User: A tryptophan sits on a strand of FliL, a flagellar protein from Gammaproteobacteria, with a helix nearby. A 66-residue minibinder is modelled against that surface.

The target: MKIPFILLLALLSTTSVKAADYAYFGFEPSIVTNYVAVKKKMGYVRLTVELMIEDSSNYDVVEHHSPLLRDAIIDIIGQQPEAKVRSINGRHEIQRLCEERVKQLLEQETGKPLIKKLLFTQWLDN

The starting binder: DEDEEILELLRKIAKDIAKFLARQGITALAIIKPDSVRIEIPLPDGYILIVEYKNGNITFRKVKIN

Predicted starting complex, target first:
Amino acid sequence: MKIPFILLLALLSTTSVKAADYAYFGFEPSIVTNYVAVKKKMGYVRLTVELMIEDSSNYDVVEHHSPLLRDAIIDIIGQQPEAKVRSINGRHEIQRLCEERVKQLLEQETGKPLIKKLLFTQWLDN
Amino acid sequence: DEDEEILELLRKIAKDIAKFLARQGITALAIIKPDSVRIEIPLPDGYILIVEYKNGNITFRKVKIN
């Protein structure tokens, strides 16, 4: 039962892929943020971040600026309270903050935001 | 073990679902823990749908967007 449903979803995804040729830039290695928890126990969050680039010809430009963008994402997450990082609404707000900042920085450097969305495709929480 | 293999498969599927939803204008988050996989999907009705696999079970719940 479950296997046929998953296969059907995969087939539908492949048939709908022909609209725009989005490119995805992934930050490598994953972004790691450490937190000092209550009573000084250490924890960390590892994030897989991908930028959805609407015009694939801009991939190399986005990649060229990736150290700037990576540092900005780390800075935003590192300034957030631990409670916000661990909450459902807080994580979605952090995504919006990171996306807005990346678009702003790309616009400052190139004259255009270049990306459509910033995605947290894996949020590993210890 | 079988649960670990299922988790690895679900992690890959969650990433693909997040990318698919992004093409539709929906920004979902894939939350990975050692023993669970969760997708958090903002819905137009002002809620976030939480779909989670843990301990062989799939659960659904909604959380209001603040």

What evidence is there to go on?

Model: Every structure and outcome here is computed, with no binding measured. Substitutions are in the binder, and the residues they contact are the target's. Each design is compared with the working design, the best so far.

User: Binder Glu40 forms a salt bridge with Arg91, hydrogen-bonds to His92 and rests against Ile88 and His92. Does E40D weaken or strengthen the grip?

Model: It greatly weakens the predicted grip, leaving no reliable pose. Aspartate keeps the charge but is a carbon shorter, so reach probably matters.

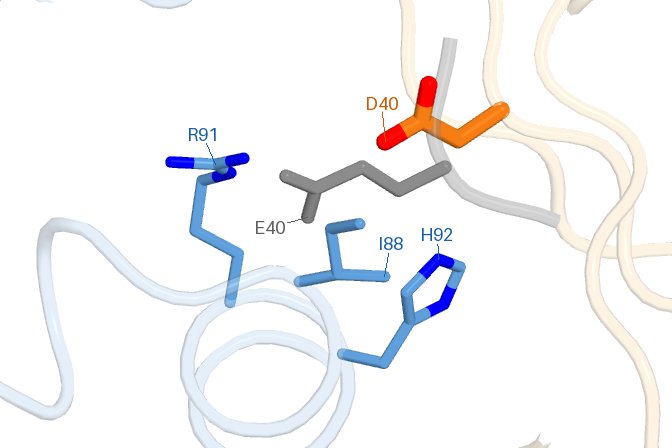
E40D beside target Ile88, Arg91 and His92, with the old side chain gray, the new one orange and target residues blue. Each close-up shows one of several predicted models, with close polar atoms joined by dashes; the description keeps to bonds found in a majority of the models.

User: Binder Ala30 touches Thr121 and pairs its backbone with Phe120 and Trp123. How does A30L affect the bound state?

Model: The modelled bound state is about as stable, so alanine stays. Leucine keeps the Thr121 contact and the Trp123 bond, though not the Phe120 bond. The extra bulk seems tolerated but unrewarded.

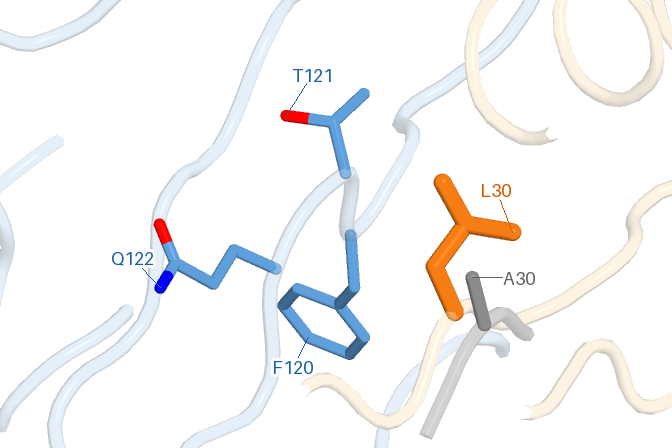
A30L with target Phe120, Thr121 and Gln122.

User: Binder Arg11 grazes Gln122, and Ile50 lies against Ile88. Does R11L+I50M retain less affinity?

Model: Yes, less is predicted. Leu11 settles against Gln122, but Met50 hardly reaches Ile88. Binder Val63 picks up Ile88, while Glu40 and Asn66 lose packing against His92 and Asn89. Looser packing along the target helix may be responsible, though neither substitution is isolated.

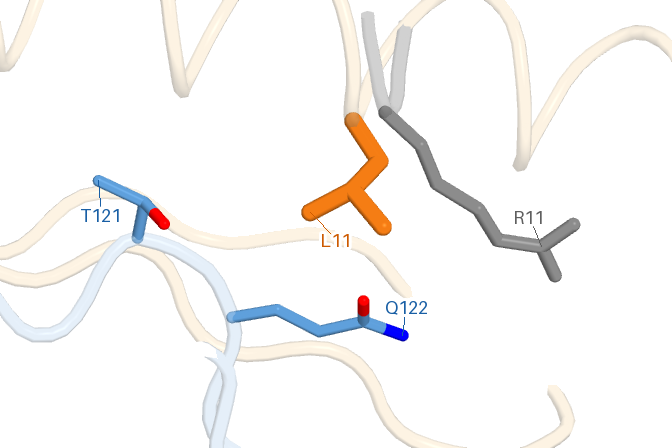
R11L near target Thr121 and Gln122.

User: Does I50R, replacing that same partner of Ile88, tighten or loosen the complex?

Model: It loosens the modelled complex sharply, and no dependable pose remains. A long, charged side chain is probably a poor match for hydrophobic Ile88.

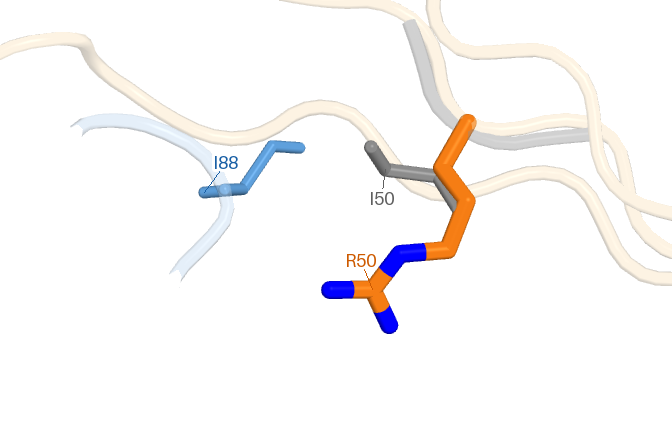
I50R next to target Ile88.

User: Binder Asp16 has no steady contact, while Thr27 touches Gln95 and hydrogen-bonds to Lys117. What is expected of D16E+T27S?

Model: Binding is likely much impaired, with the binder's placement uncertain. Serine keeps a hydroxyl but lacks threonine's methyl, which may matter for packing or loop shape. Glu16 could also contribute.

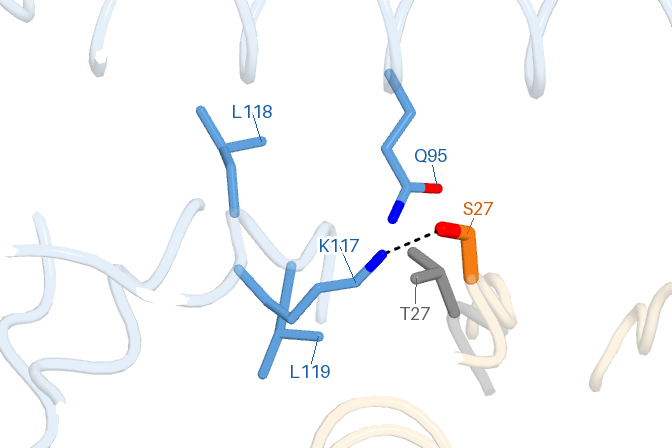
T27S among target Gln95, Lys117, Leu118 and Leu119.

User: Near Thr27, binder Leu29 nestles among Arg91, His92, Gln95 and Phe120. What does T27H+L29W do to the grip?

Model: The predicted grip is far weaker, without a credible pose. Two larger rings may crowd this junction of target helix and strand, but their effects cannot be separated.

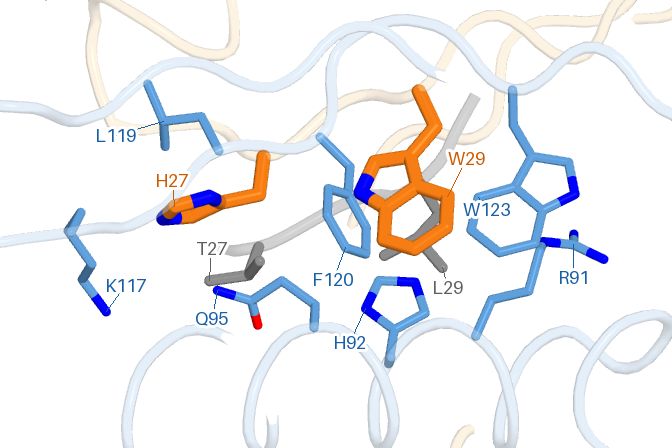
T27H+L29W with target Arg91, His92, Gln95, Lys117 and Phe120.

User: Back at Glu40, the partner of Ile88, Arg91 and His92, how does E40V affect the bound state?

Model: It is strongly destabilised in the model, which settles on no pose. Valine offers neither a salt bridge nor a side-chain hydrogen bond. Together with aspartate, it suggests this position needs both length and charge.

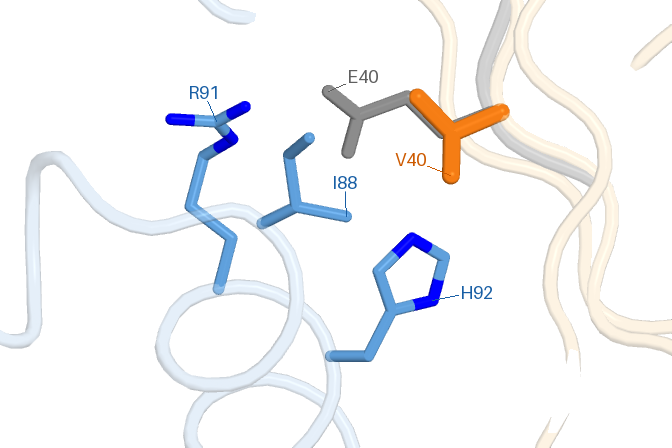
E40V laid onto the earlier design's pose, by target Ile88, Arg91 and His92.

User: Leu29 sits between the target's helix and Phe120, and binder Ile48 contacts Ile88 and His92. Does L29K+I48R retain less affinity?

Model: Yes, far less is predicted, and no trustworthy pose emerges. Both substitutions put positive charge into hydrophobic contacts near target Arg91, so either could be responsible.

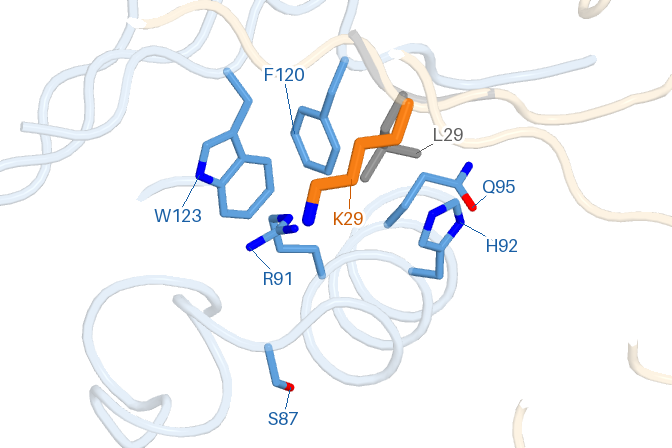
L29K laid onto the earlier design's pose, near target Arg91, His92 and Phe120.

User: Binder Phe20 only brushes Ser13. Does F20L tighten or loosen the complex?

Model: Neither, as the modelled complex is about as tight, and Phe20 stays. Leucine packs against Ser13, while binder Glu40 loses its packing on His92. The position appears peripheral.

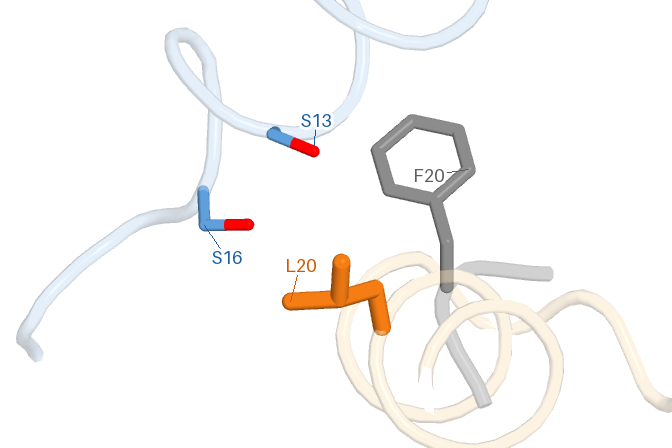
F20L near target Ser13 and Ser16.

User: What is expected of L29E, at the leucine that touches Arg91, His92, Gln95 and Phe120?

Model: Binding is likely severely impaired, with no convincing pose. Even with Arg91 close by, burying a carboxylate probably costs too much. All the Leu29 variants are consistent with a pocket suited to a medium hydrophobic side chain.

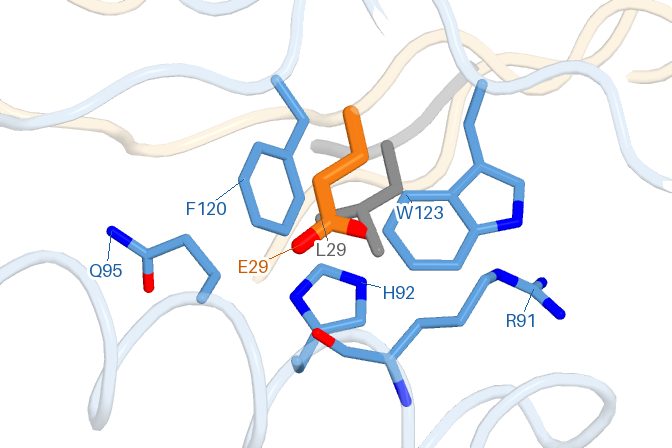
L29E among target Arg91, His92, Gln95, Phe120 and Trp123.

User: Binder Lys33 skims Leu124 and Asp125, and Pro42 rests on His92. Does K33R+P42M weaken or strengthen the grip?

Model: It weakens the predicted grip. Met42 still touches His92, and Arg33 gains a salt bridge with Asp125 but approaches the like charge of Arg91. The pose shifts: binder Lys15 trades Glu50 and Thr121 for Gln122, and Arg23 replaces Lys19 in packing on Tyr24. The repulsion and shift may outweigh the new bridge.

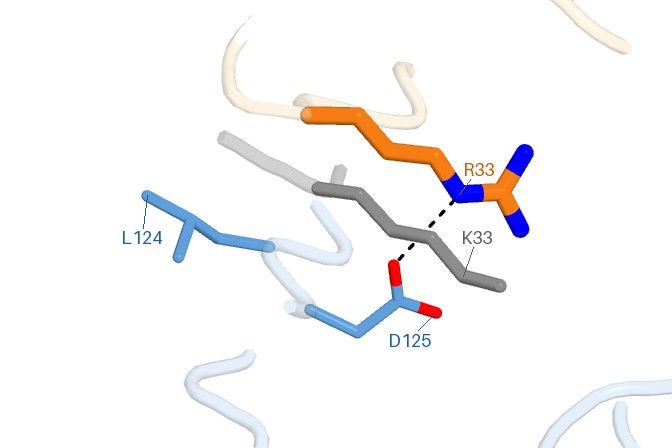
K33R beside target Leu124 and Asp125.

User: Binder Ile32 touches Gln122 and Leu124 and pairs its backbone with Trp123, while Glu40 holds Arg91 and His92. How does I32S+E40F affect the bound state?

Model: The computed bound state is heavily destabilised, with no reliable placement. Losing Glu40 might suffice, given its other variants, but serine also removes hydrophobic bulk from the paired strand.

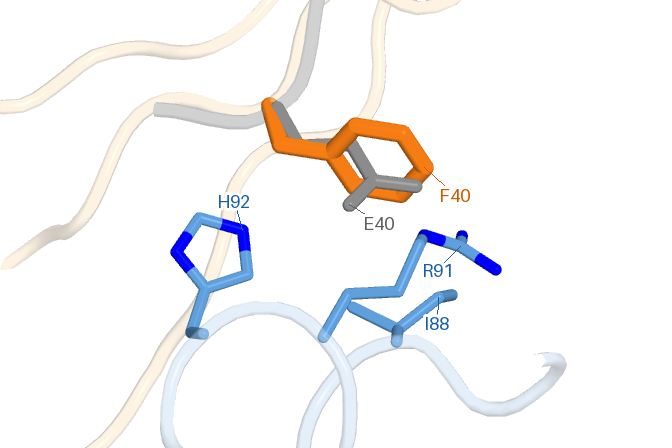
E40F laid onto the earlier design's pose, by target Ile88, Arg91 and His92.

User: Ala22, in the binder's helix, contacts Met52 and Leu119. Does A22P retain less affinity?

Model: Yes, the model gives it less. Proline keeps both contacts, and binder Lys19 and Arg23 gain hydrogen bonds to Tyr24. However, Lys15 loses its bridge to Glu50, and Ala30 loses Thr121 and its Phe120 backbone bond. Proline plausibly distorts the helix and disturbs the neighbouring strand.

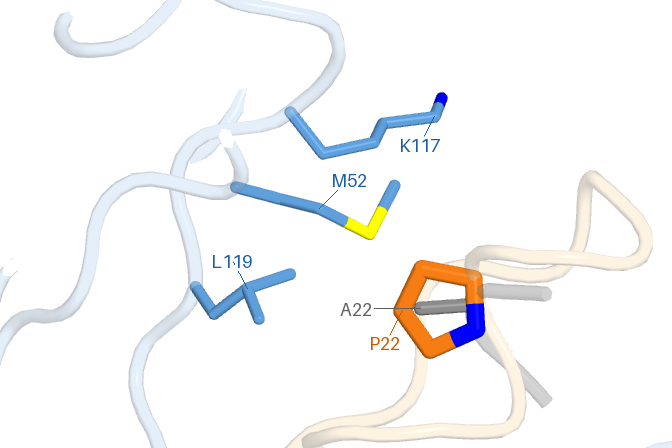
A22P with target Met52, Lys117 and Leu119.

User: Next along that helix, Arg23 leans on the target's Tyr22. Does R23E tighten or loosen the complex?

Model: It tightens the modelled complex and becomes the working design. Glutamate keeps the Tyr22 contact and adds a hydrogen bond to Tyr24. A carboxylate is a good acceptor for a tyrosine hydroxyl, which may explain the gain.

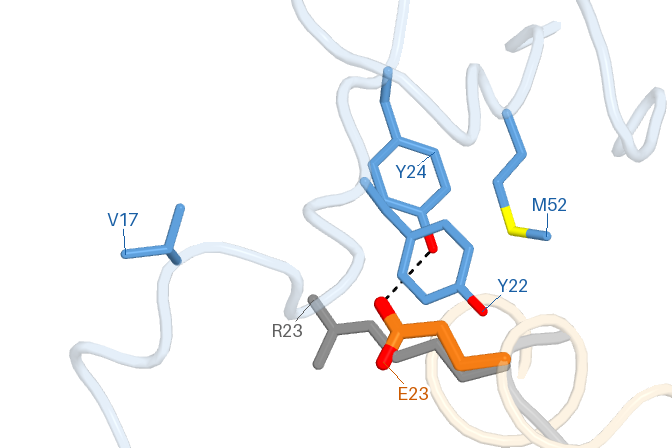
R23E near target Tyr22, Tyr24 and Met52.

User: Binder Lys19 lies against Tyr24 and forms a salt bridge with Glu50. What is expected of K19R?

Model: Binding is likely comparable, so lysine stays. Arginine makes both contacts too, suggesting that either long, positive side chain serves.

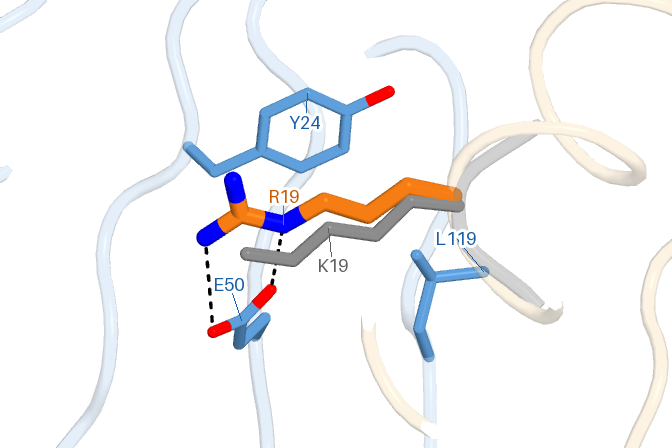
K19R by target Tyr24, Glu50 and Leu119, with the old binder laid onto the new pose.

User: Binder Ala28 barely meets Phe120, and Ile48 contacts Ile88 and His92. What does A28G+I48N do to the grip?

Model: The predicted grip is much weaker. Gly28 still grazes Phe120, and Asn48 keeps Ile88 and hydrogen-bonds to Asn89, but leaves His92. Binder Glu40 also loses His92, and Asn66 loses its backbone bond to Asn89. Thinner cover on His92 is a plausible cause, though glycine may also slacken the loop.

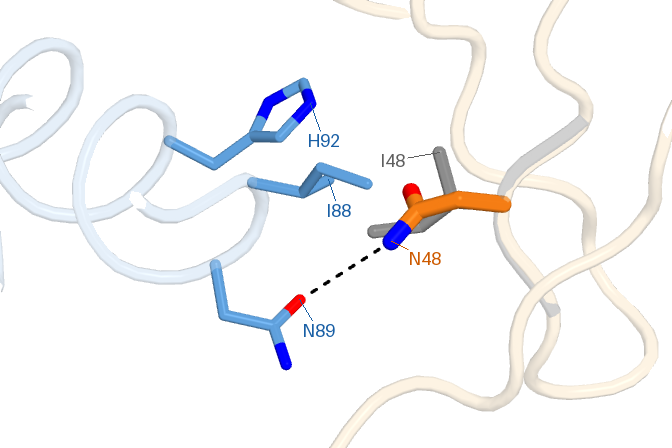
I48N by target Ile88, Asn89 and His92, with the old binder laid onto the new pose.

User: Binder Ile31 presses on Arg91 and Trp123. How does I31V affect the bound state?

Model: The modelled bound state is stabilised, and Val31 joins Glu23 in the working design. Valine touches only Arg91, while binder Leu29 exchanges Gln95 for Trp123. Removing one carbon may let the leucine settle against the tryptophan.

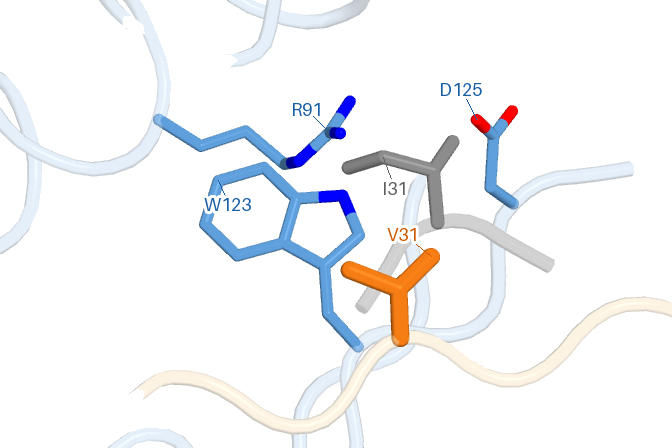
I31V with target Arg91, Trp123 and Asp125.

User: Ile32 contacts Gln122 and Leu124, and now pairs its backbone with both Trp123 and Asp125. Binder Ile65 just grazes Asn89. Does I32V+I65K retain less affinity?

Model: No, it is predicted to hold more, and both substitutions are carried forward. Val32 keeps everything but the Asp125 bond, and Lys65 still only grazes Asn89. The contacts do not explain the gain, and neither substitution can be credited alone.

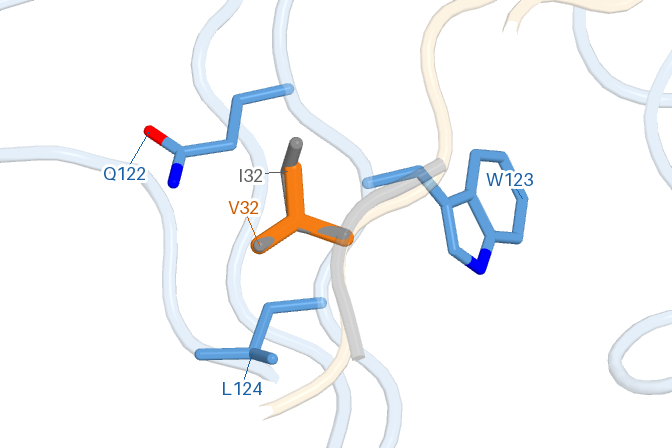
I32V along target Gln122, Trp123 and Leu124.

User: Which design is best overall, and what does this target want?

Model: The best carries R23E+I31V+I32V+I65K, has a confidently modelled interface and is predicted to bind far better than the start.

Its sequence: DEDEEILELLRKIAKDIAKFLAEQGITALAVVKPDSVRIEIPLPDGYILIVEYKNGNITFRKVKKN

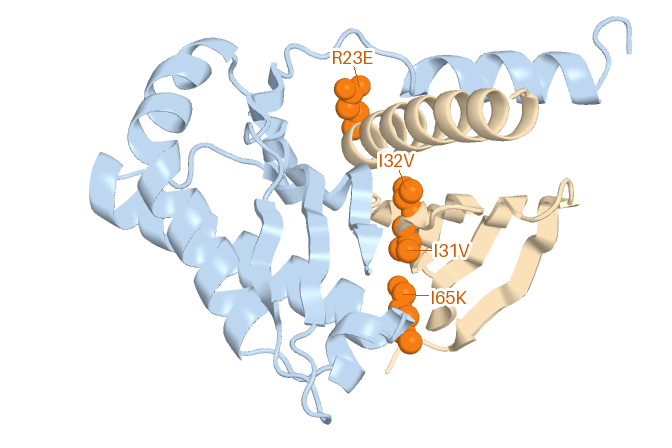
The final complex, with the target pale blue, the binder pale orange and side chains that differ from the start as orange spheres.

The predictions favor a binder strand whose backbone pairs with target Phe120 and Trp123 through positions 30 and 32. On that strand they favor Leu29 between Phe120, Trp123 and the target helix, valine at 31, and a branched hydrophobic residue at 32.

Against the target helix, they favor Glu40 reaching Arg91 and His92, with isoleucines at 48 and 50 covering Ile88. The binder's helix does best with Ala22 against Leu119, a long positive residue at 19 for target Glu50, and Glu23 for Tyr24. Thr27 is worth keeping by Lys117, although it is only ever changed alongside another residue.

They disfavor charge at binder positions 29 and 50, a shorter or uncharged residue at 40, and proline at 22. On evidence from paired substitutions only, they also disfavor bulky rings at 27 and 29 and polar residues at 48.